# Single replacements in a minibinder against a DUF4926 protein

The target is a DUF4926 domain-containing protein from Flavobacteriaceae, and the sequence used here may cover just one domain of it.

Target sequence: MFKLYDVVKSKKEISEDIPIDTTGTVVMVYDEFTPIAYEVEFVNNEMETINVVTVEEEDIRSDSSDL

The binder is an 89-residue helical minibinder, starting from: NNKSPVVLGKISEYKSVLAEMKQTLKENPDSSEASQLDFKIRIAESLISKLENVDDADVEAVEKLKAKLDFIAVLFEKIKRMVAEEKRQ

Predicted starting complex, target first:
Amino acid sequence: MFKLYDVVKSKKEISEDIPIDTTGTVVMVYDEFTPIAYEVEFVNNEMETINVVTVEEEDIRSDSSDL
Amino acid sequence: NNKSPVVLGKISEYKSVLAEMKQTLKENPDSSEASQLDFKIRIAESLISKLENVDDADVEAVEKLKAKLDFIAVLFEKIKRMVAEEKRQ
Repeated sequence: MFKLYDVVKSKKEISEDIPIDTTGTVVMVYDEFTPIAYEVEFVNNEMETINVVTVEEEDIRSDSSDL
Repeated sequence: NNKSPVVLGKISEYKSVLAEMKQTLKENPDSSEASQLDFKIRIAESLISKLENVDDADVEAVEKLKAKLDFIAVLFEKIKRMVAEEKRQ
């Protein structure tokens, strides 16, 4: 389970401009859902916001790895 | 159980946003944003239902649900601009 402001990576291509391993930050958690859903703010290599995308837990992985 | 007038007003407001989200999806089924809009619609429906059923005395639960729905409304405004830009091209 991810928490607000966790840094994550996409595990797959989310959209044309959000390929696999794109960095994002959790900006909302919908723990009312099974599986849990999130809003993730994905950024490009210039740290500019690409989009805020609704994803499920399986679509992302931790970038801070050793939790 | 009677909910507070403030919470009832917010529920009405969120239902109006949800209806607009559904209409936008219906009008733009081929938009690159369509699947994301559909997902946010389903989330908003669930959150509104929970807000209808929560005890208004549980201020933290009410405020958490309102914050999530307010955030979806902000994201929907961005989606509307993205959909409009697609149609111009």

The site on the target is mostly strand: V27 to Y30, A37, E39, and N51 to E56. A loop adds the acidic D31 and E32 and the aromatic F33. The binder faces this surface with helices 2 and 3.

All structures and binding effects described here are computed, and none is measured. Each mutant makes one replacement in the running best, initially the starting design, and is compared with it.

## 1. I72V

The I72V mutant is predicted to bind the target about as well as the starting design. Binder I72, on helix 3, rests against target Y30, and valine keeps that contact with one methyl group fewer. Both side chains are hydrophobic and β-branched, which may be all the ring needs here. The starting design remains the running best.

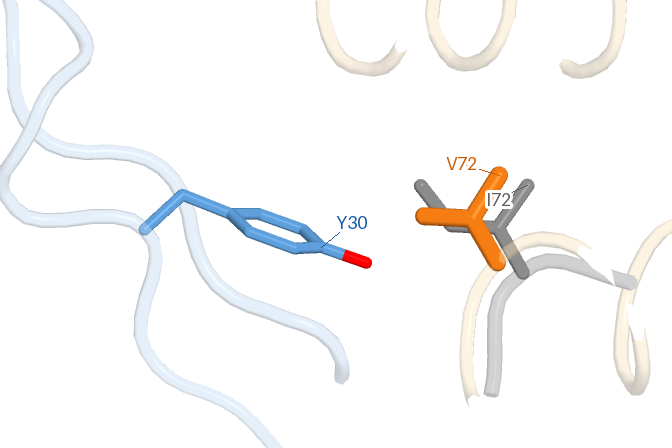
Close-up of I72V beside target Y30, with the old side chain in gray, the new one in orange and the target residue in blue. In every panel, a dashed line is a polar contact in that particular model; the discussion ignores those that don't recur across predictions.

## 2. T24H

When T24H is applied, predicted binding strengthens. Binder position 24 lies on helix 1, and neither threonine nor histidine holds a consistent contact with the target. Elsewhere, binder E33 gains a hydrogen bond to target N51. An indirect effect on how the binder sits is possible, but the contacts at position 24 do not explain the gain. This mutant becomes the running best, and H24 is carried forward.

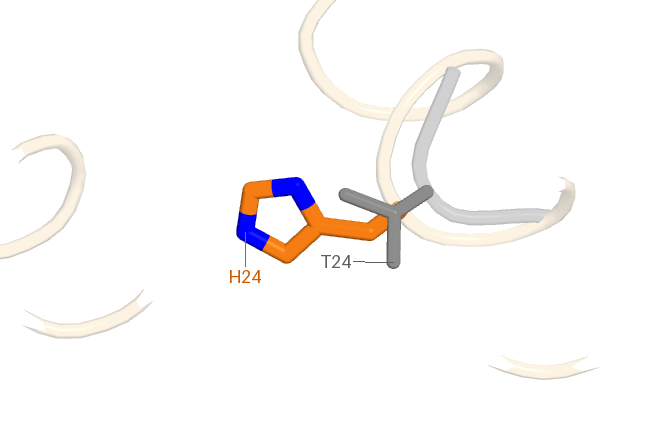
Close-up of T24H, with no target residue near enough to be drawn.

## 3. F39L

With F39L, the modelled association with the target seems to hold. On helix 2, binder F39 lies across target T54, V55 and E56, whereas leucine reaches only T54. The smaller footprint has no clear cost, suggesting that nonpolar cover over T54 supplies much of what this position contributes. The running best keeps F39.

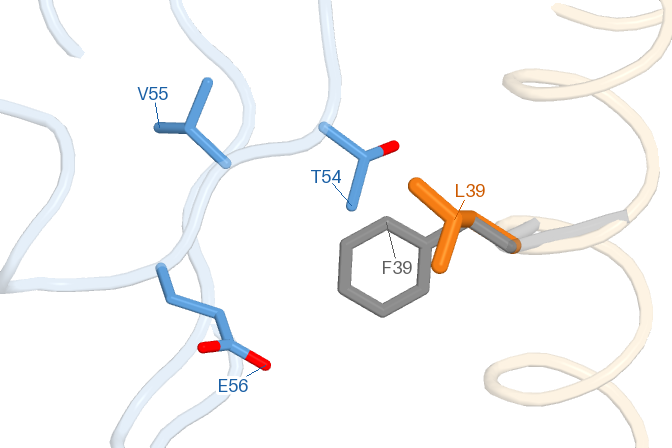
Close-up of F39L with target T54, V55 and E56.

## 4. K64R

Computationally, the binder carrying K64R binds comparably to the running best. Binder K64, on helix 3, only grazes target D31, and arginine makes no lasting contact. The positive charge is preserved near the acidic loop, but this position appears too peripheral for the choice between these side chains to matter. K64 stays.

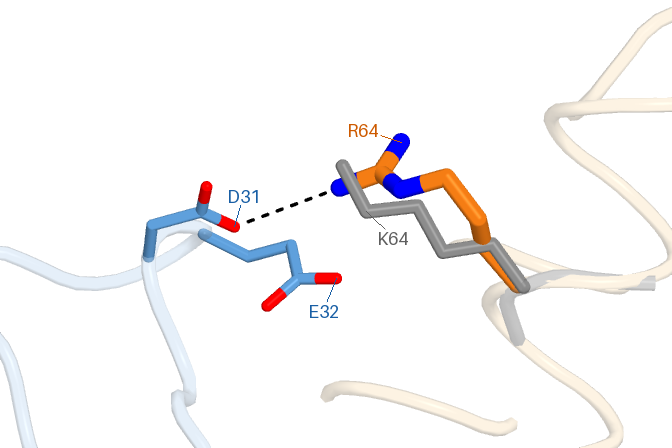
Close-up of K64R with target D31 and E32.

## 5. L75Y

Following L75Y, predicted binding is essentially unaltered. Binder L75, on helix 3, sits against target E39 and V52, while the larger tyrosine finds no stable partner. Binder E33 also loses its hydrogen bond to target N51, and binder Q36 and F71 lose contact with target V53 and V27, respectively.

In exchange, binder F39 picks up target F33 and A37, and binder R42 also meets target F33. These gains may offset the losses, leaving a rearranged interface of similar quality. The replacement is not kept.

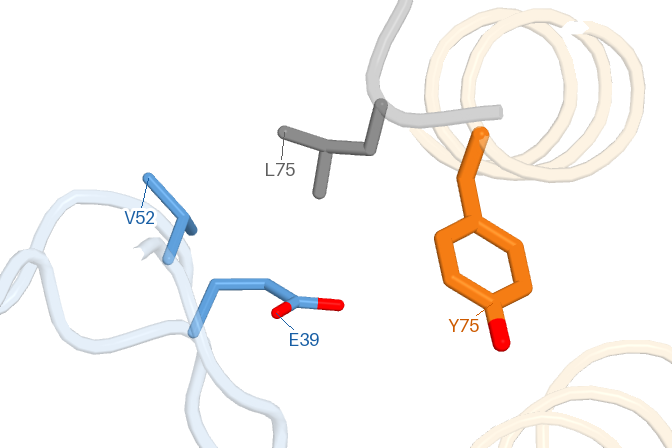
Close-up of L75Y with target E39 and V52.

## 6. K50N

The K50N mutant is expected to bind about as well as the running best. Binder K50, on helix 2, leans on target E32, which the shorter, neutral asparagine scarcely reaches. Despite their opposite charges, the lysine and glutamate form no salt bridge in the model, which may be why giving up the charge costs so little. K50 is retained.

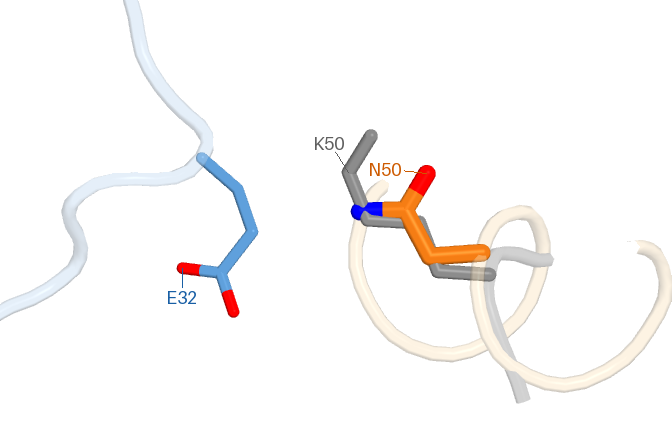
Close-up of K50N with target E32.

## 7. Q36L

When Q36L is applied, binding is predicted to weaken. Binder Q36, on helix 2, lies against target V53 and T54 and hydrogen-bonds to the backbone and side chain of T54. Leucine has no polar group in its side chain and keeps only the V53 contact.

Other contacts appear: binder K40 hydrogen-bonds to the backbone of target V52, binder I43 meets target T54, and binder L47 meets target F33. They apparently cannot make up for an amide that satisfies the polar groups of the target strand. Q36 stays.

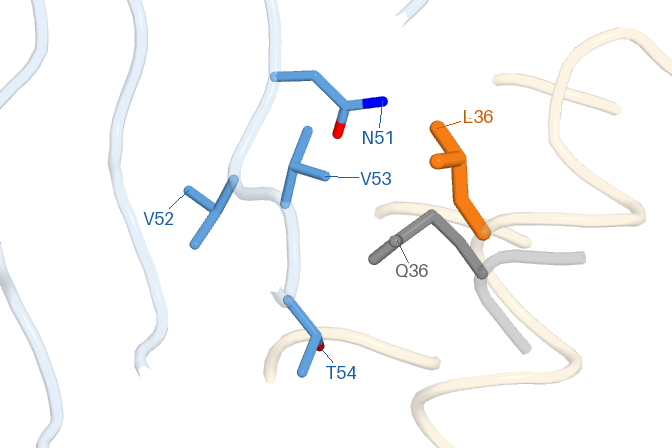
Close-up of Q36L with target N51, V52, V53 and T54.

## 8. F71H

With F71H, the modelled association seems to deteriorate. Binder F71, on helix 3, covers target V27, M28 and E39. Histidine still touches M28 and E39 but lets go of V27. Valine and methionine present a greasy surface, and the smaller, more polar imidazole is probably a poorer match for it than a phenyl ring. The running best keeps F71.

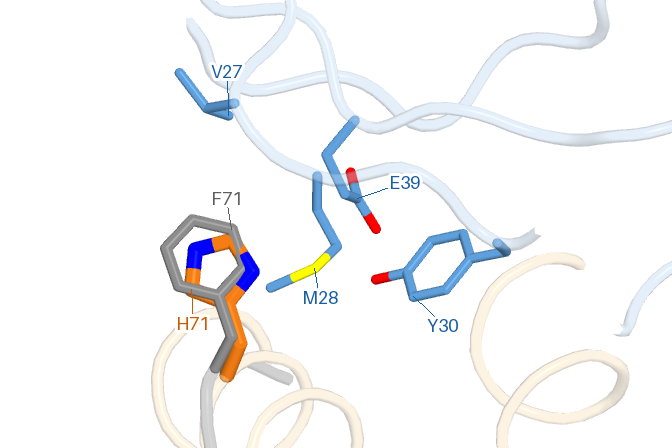
Close-up of F71H with target V27, M28, Y30 and E39.

## 9. L65N

Computationally, the binder carrying L65N binds less favorably than the running best. Binder position 65, on helix 3, only brushes target E32 with either side chain, so the contacts leave the loss unexplained. Asparagine is more polar than leucine and less suited to a helix, so the cost could lie within the binder itself. L65 is retained.

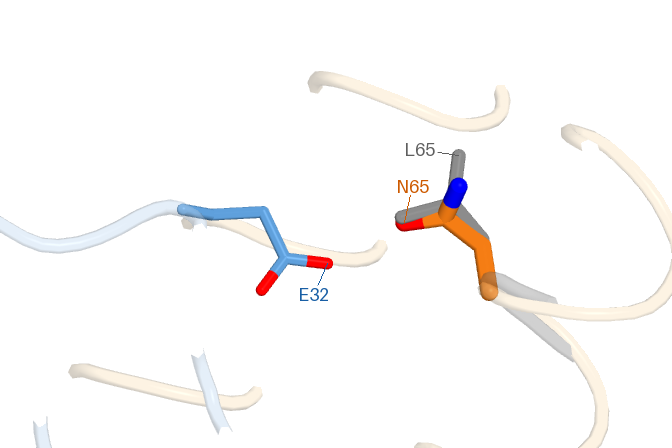
Close-up of L65N with target E32.

## 10. Q36Y

Following Q36Y, predicted binding is sharply reduced. In the running best, binder Q36 fits against target V53 and T54 and hydrogen-bonds to the latter. With tyrosine, the binder cannot be placed reliably on the target, so there are no new contacts to interpret. As with leucine, the amide is gone, and the bulky, rigid ring may additionally obstruct the approach of helix 2. The mutant is set aside.

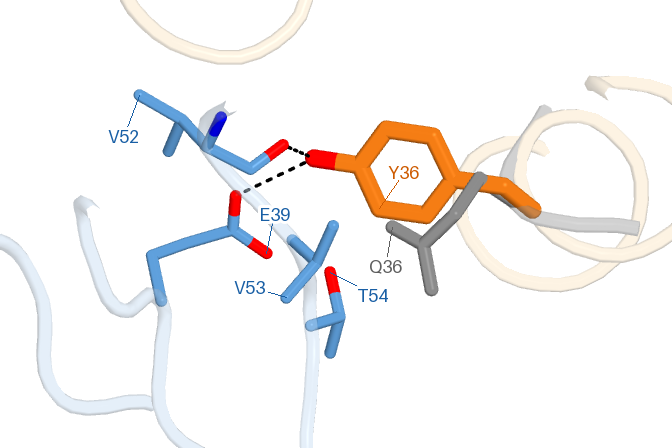
Close-up of Q36Y with target E39, V52, V53 and T54.

## 11. A73M

The A73M mutant probably binds on a par with the running best, according to the prediction. Binder position 73 is on helix 3, and neither alanine nor the longer methionine engages the target consistently. Successive residues in a helix point about 100° apart, so a side chain can follow an interface residue such as binder I72 and still miss the target. A73 stays.

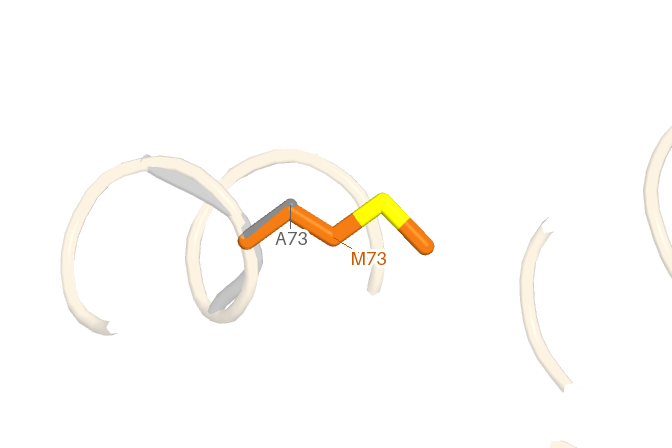
Close-up of A73M, with no target residue close enough to appear.

## 12. I72F

When I72F is applied, binding is expected to weaken greatly. Phenylalanine at binder position 72 still touches target Y30, as isoleucine does, so the contacts alone do not account for the drop. Since the smaller valine is tolerated, a plausible inference is that the space between helix 3 and Y30 suits a compact aliphatic group and is too tight for a ring. The running best keeps I72.

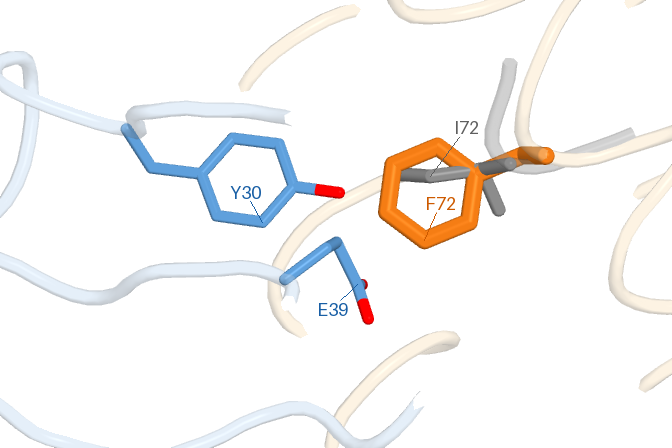
Close-up of I72F with target Y30 and E39.

## 13. I43L

With I43L, the computed association seems to hold steady. Binder I43, on helix 2, nestles against the rings of target Y30 and F33, and its isomer leucine does the same. Binder L47 gains contact with target F33, while binder K68 loses its hydrogen bond to the backbone of target V29. Either branching pattern appears to serve at this hydrophobic volume. I43 is retained.

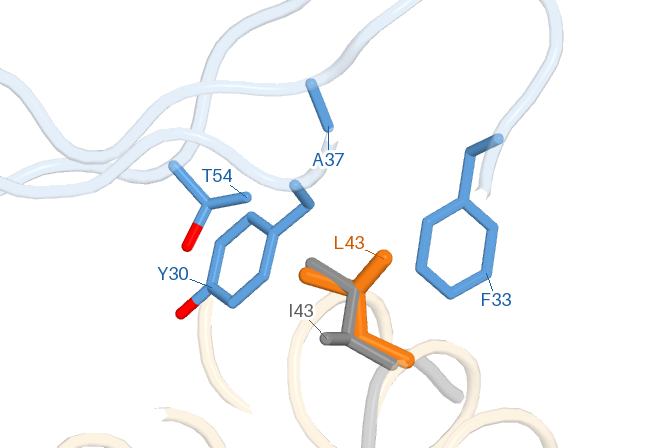
Close-up of I43L with target Y30, F33, A37 and T54.

## 14. S46V

Computationally, the binder carrying S46V binds more favorably than the running best. Binder S46, on helix 2, touches only target F33, whereas valine reaches target E32 as well. Binder F39 and R42 also close in on target F33, and binder L65 settles against target E32. Exchanging a small hydroxyl side chain for a branched, nonpolar one probably gives the loop's phenyl ring a better seat.

The hydrogen bond from binder E33 to target N51 disappears, so this predicted gain does not depend on it. The new running best carries T24H+S46V.

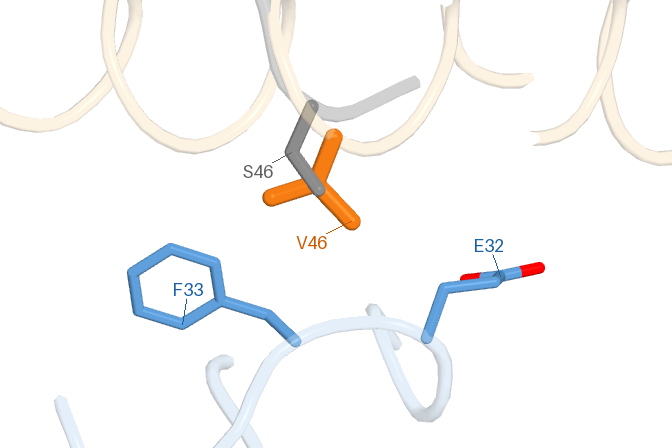
Close-up of S46V with target E32 and F33.

## 15. L75H

Following L75H, modelled binding is reduced. Histidine at binder position 75 keeps leucine's contact with target V52 but loses target E39, and binder F71 now also touches V52. Lost packing is not a full explanation, because tyrosine gives up more here without a net penalty. That mutant, made before S46V, gains contacts around target F33, and histidine may simply lack comparable compensation. L75 stays.

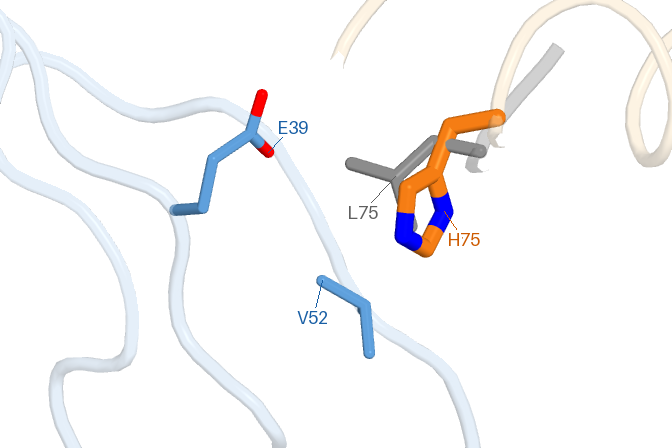
Close-up of L75H with target E39 and V52.

## 16. L47M

The L47M mutant is predicted to bind much like the running best. Binder L47, on helix 2, lies against target Y30 and E32, and the more flexible methionine keeps only E32. Binder I43, K68 and I72 also cover target Y30, which may make this particular contact dispensable. The replacement is not carried forward.

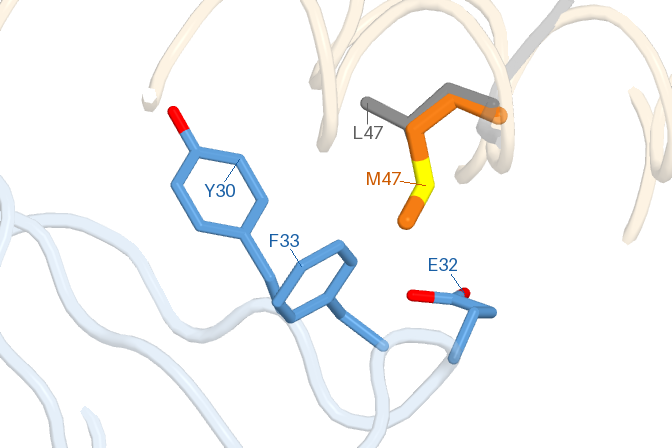
Close-up of L47M with target Y30, E32 and F33.

## Final design

The best design overall is T24H+S46V. It is predicted to bind far better than the starting design, and its interface is modelled with confidence.

Final sequence: NNKSPVVLGKISEYKSVLAEMKQHLKENPDSSEASQLDFKIRIAEVLISKLENVDDADVEAVEKLKAKLDFIAVLFEKIKRMVAEEKRQ

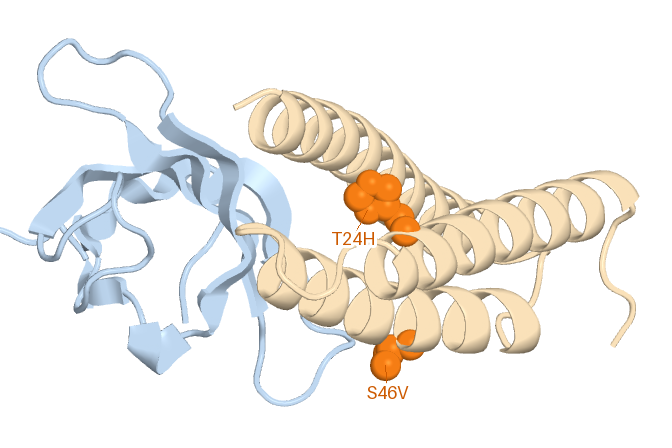
The whole final complex, with the target in pale blue, the binder in pale orange and the side chains changed by T24H+S46V as orange spheres.

## What this target wants from a binder

The predictions favor well-placed polar side chains around a closely fitted hydrophobic surface. At binder position 36 they favor glutamine, whose amide hydrogen-bonds to target T54. Binder K40 also bonds to T54 and forms a salt bridge with target E39, while binder K68 pairs with target D31 and E32 and bonds to the V29 backbone. Neither lysine is varied, so their importance is inferred from contacts alone.

Around target Y30 and F33, the models favor aliphatic binder residues: isoleucine or leucine at 43, valine over serine at 46, and isoleucine or valine at 72. Binder F71 suits the nonpolar patch at target V27 and M28, and neither alternative improves on binder L75 beside target V52. Histidine is favored at binder position 24, though no direct contact explains why. Binder positions 39, 47, 50, 64 and 73 each accept the one alternative tried.

The predictions argue most strongly against tyrosine at binder position 36 and phenylalanine at 72. They also disfavor leucine at 36, histidine at 71 or 75, and asparagine at 65.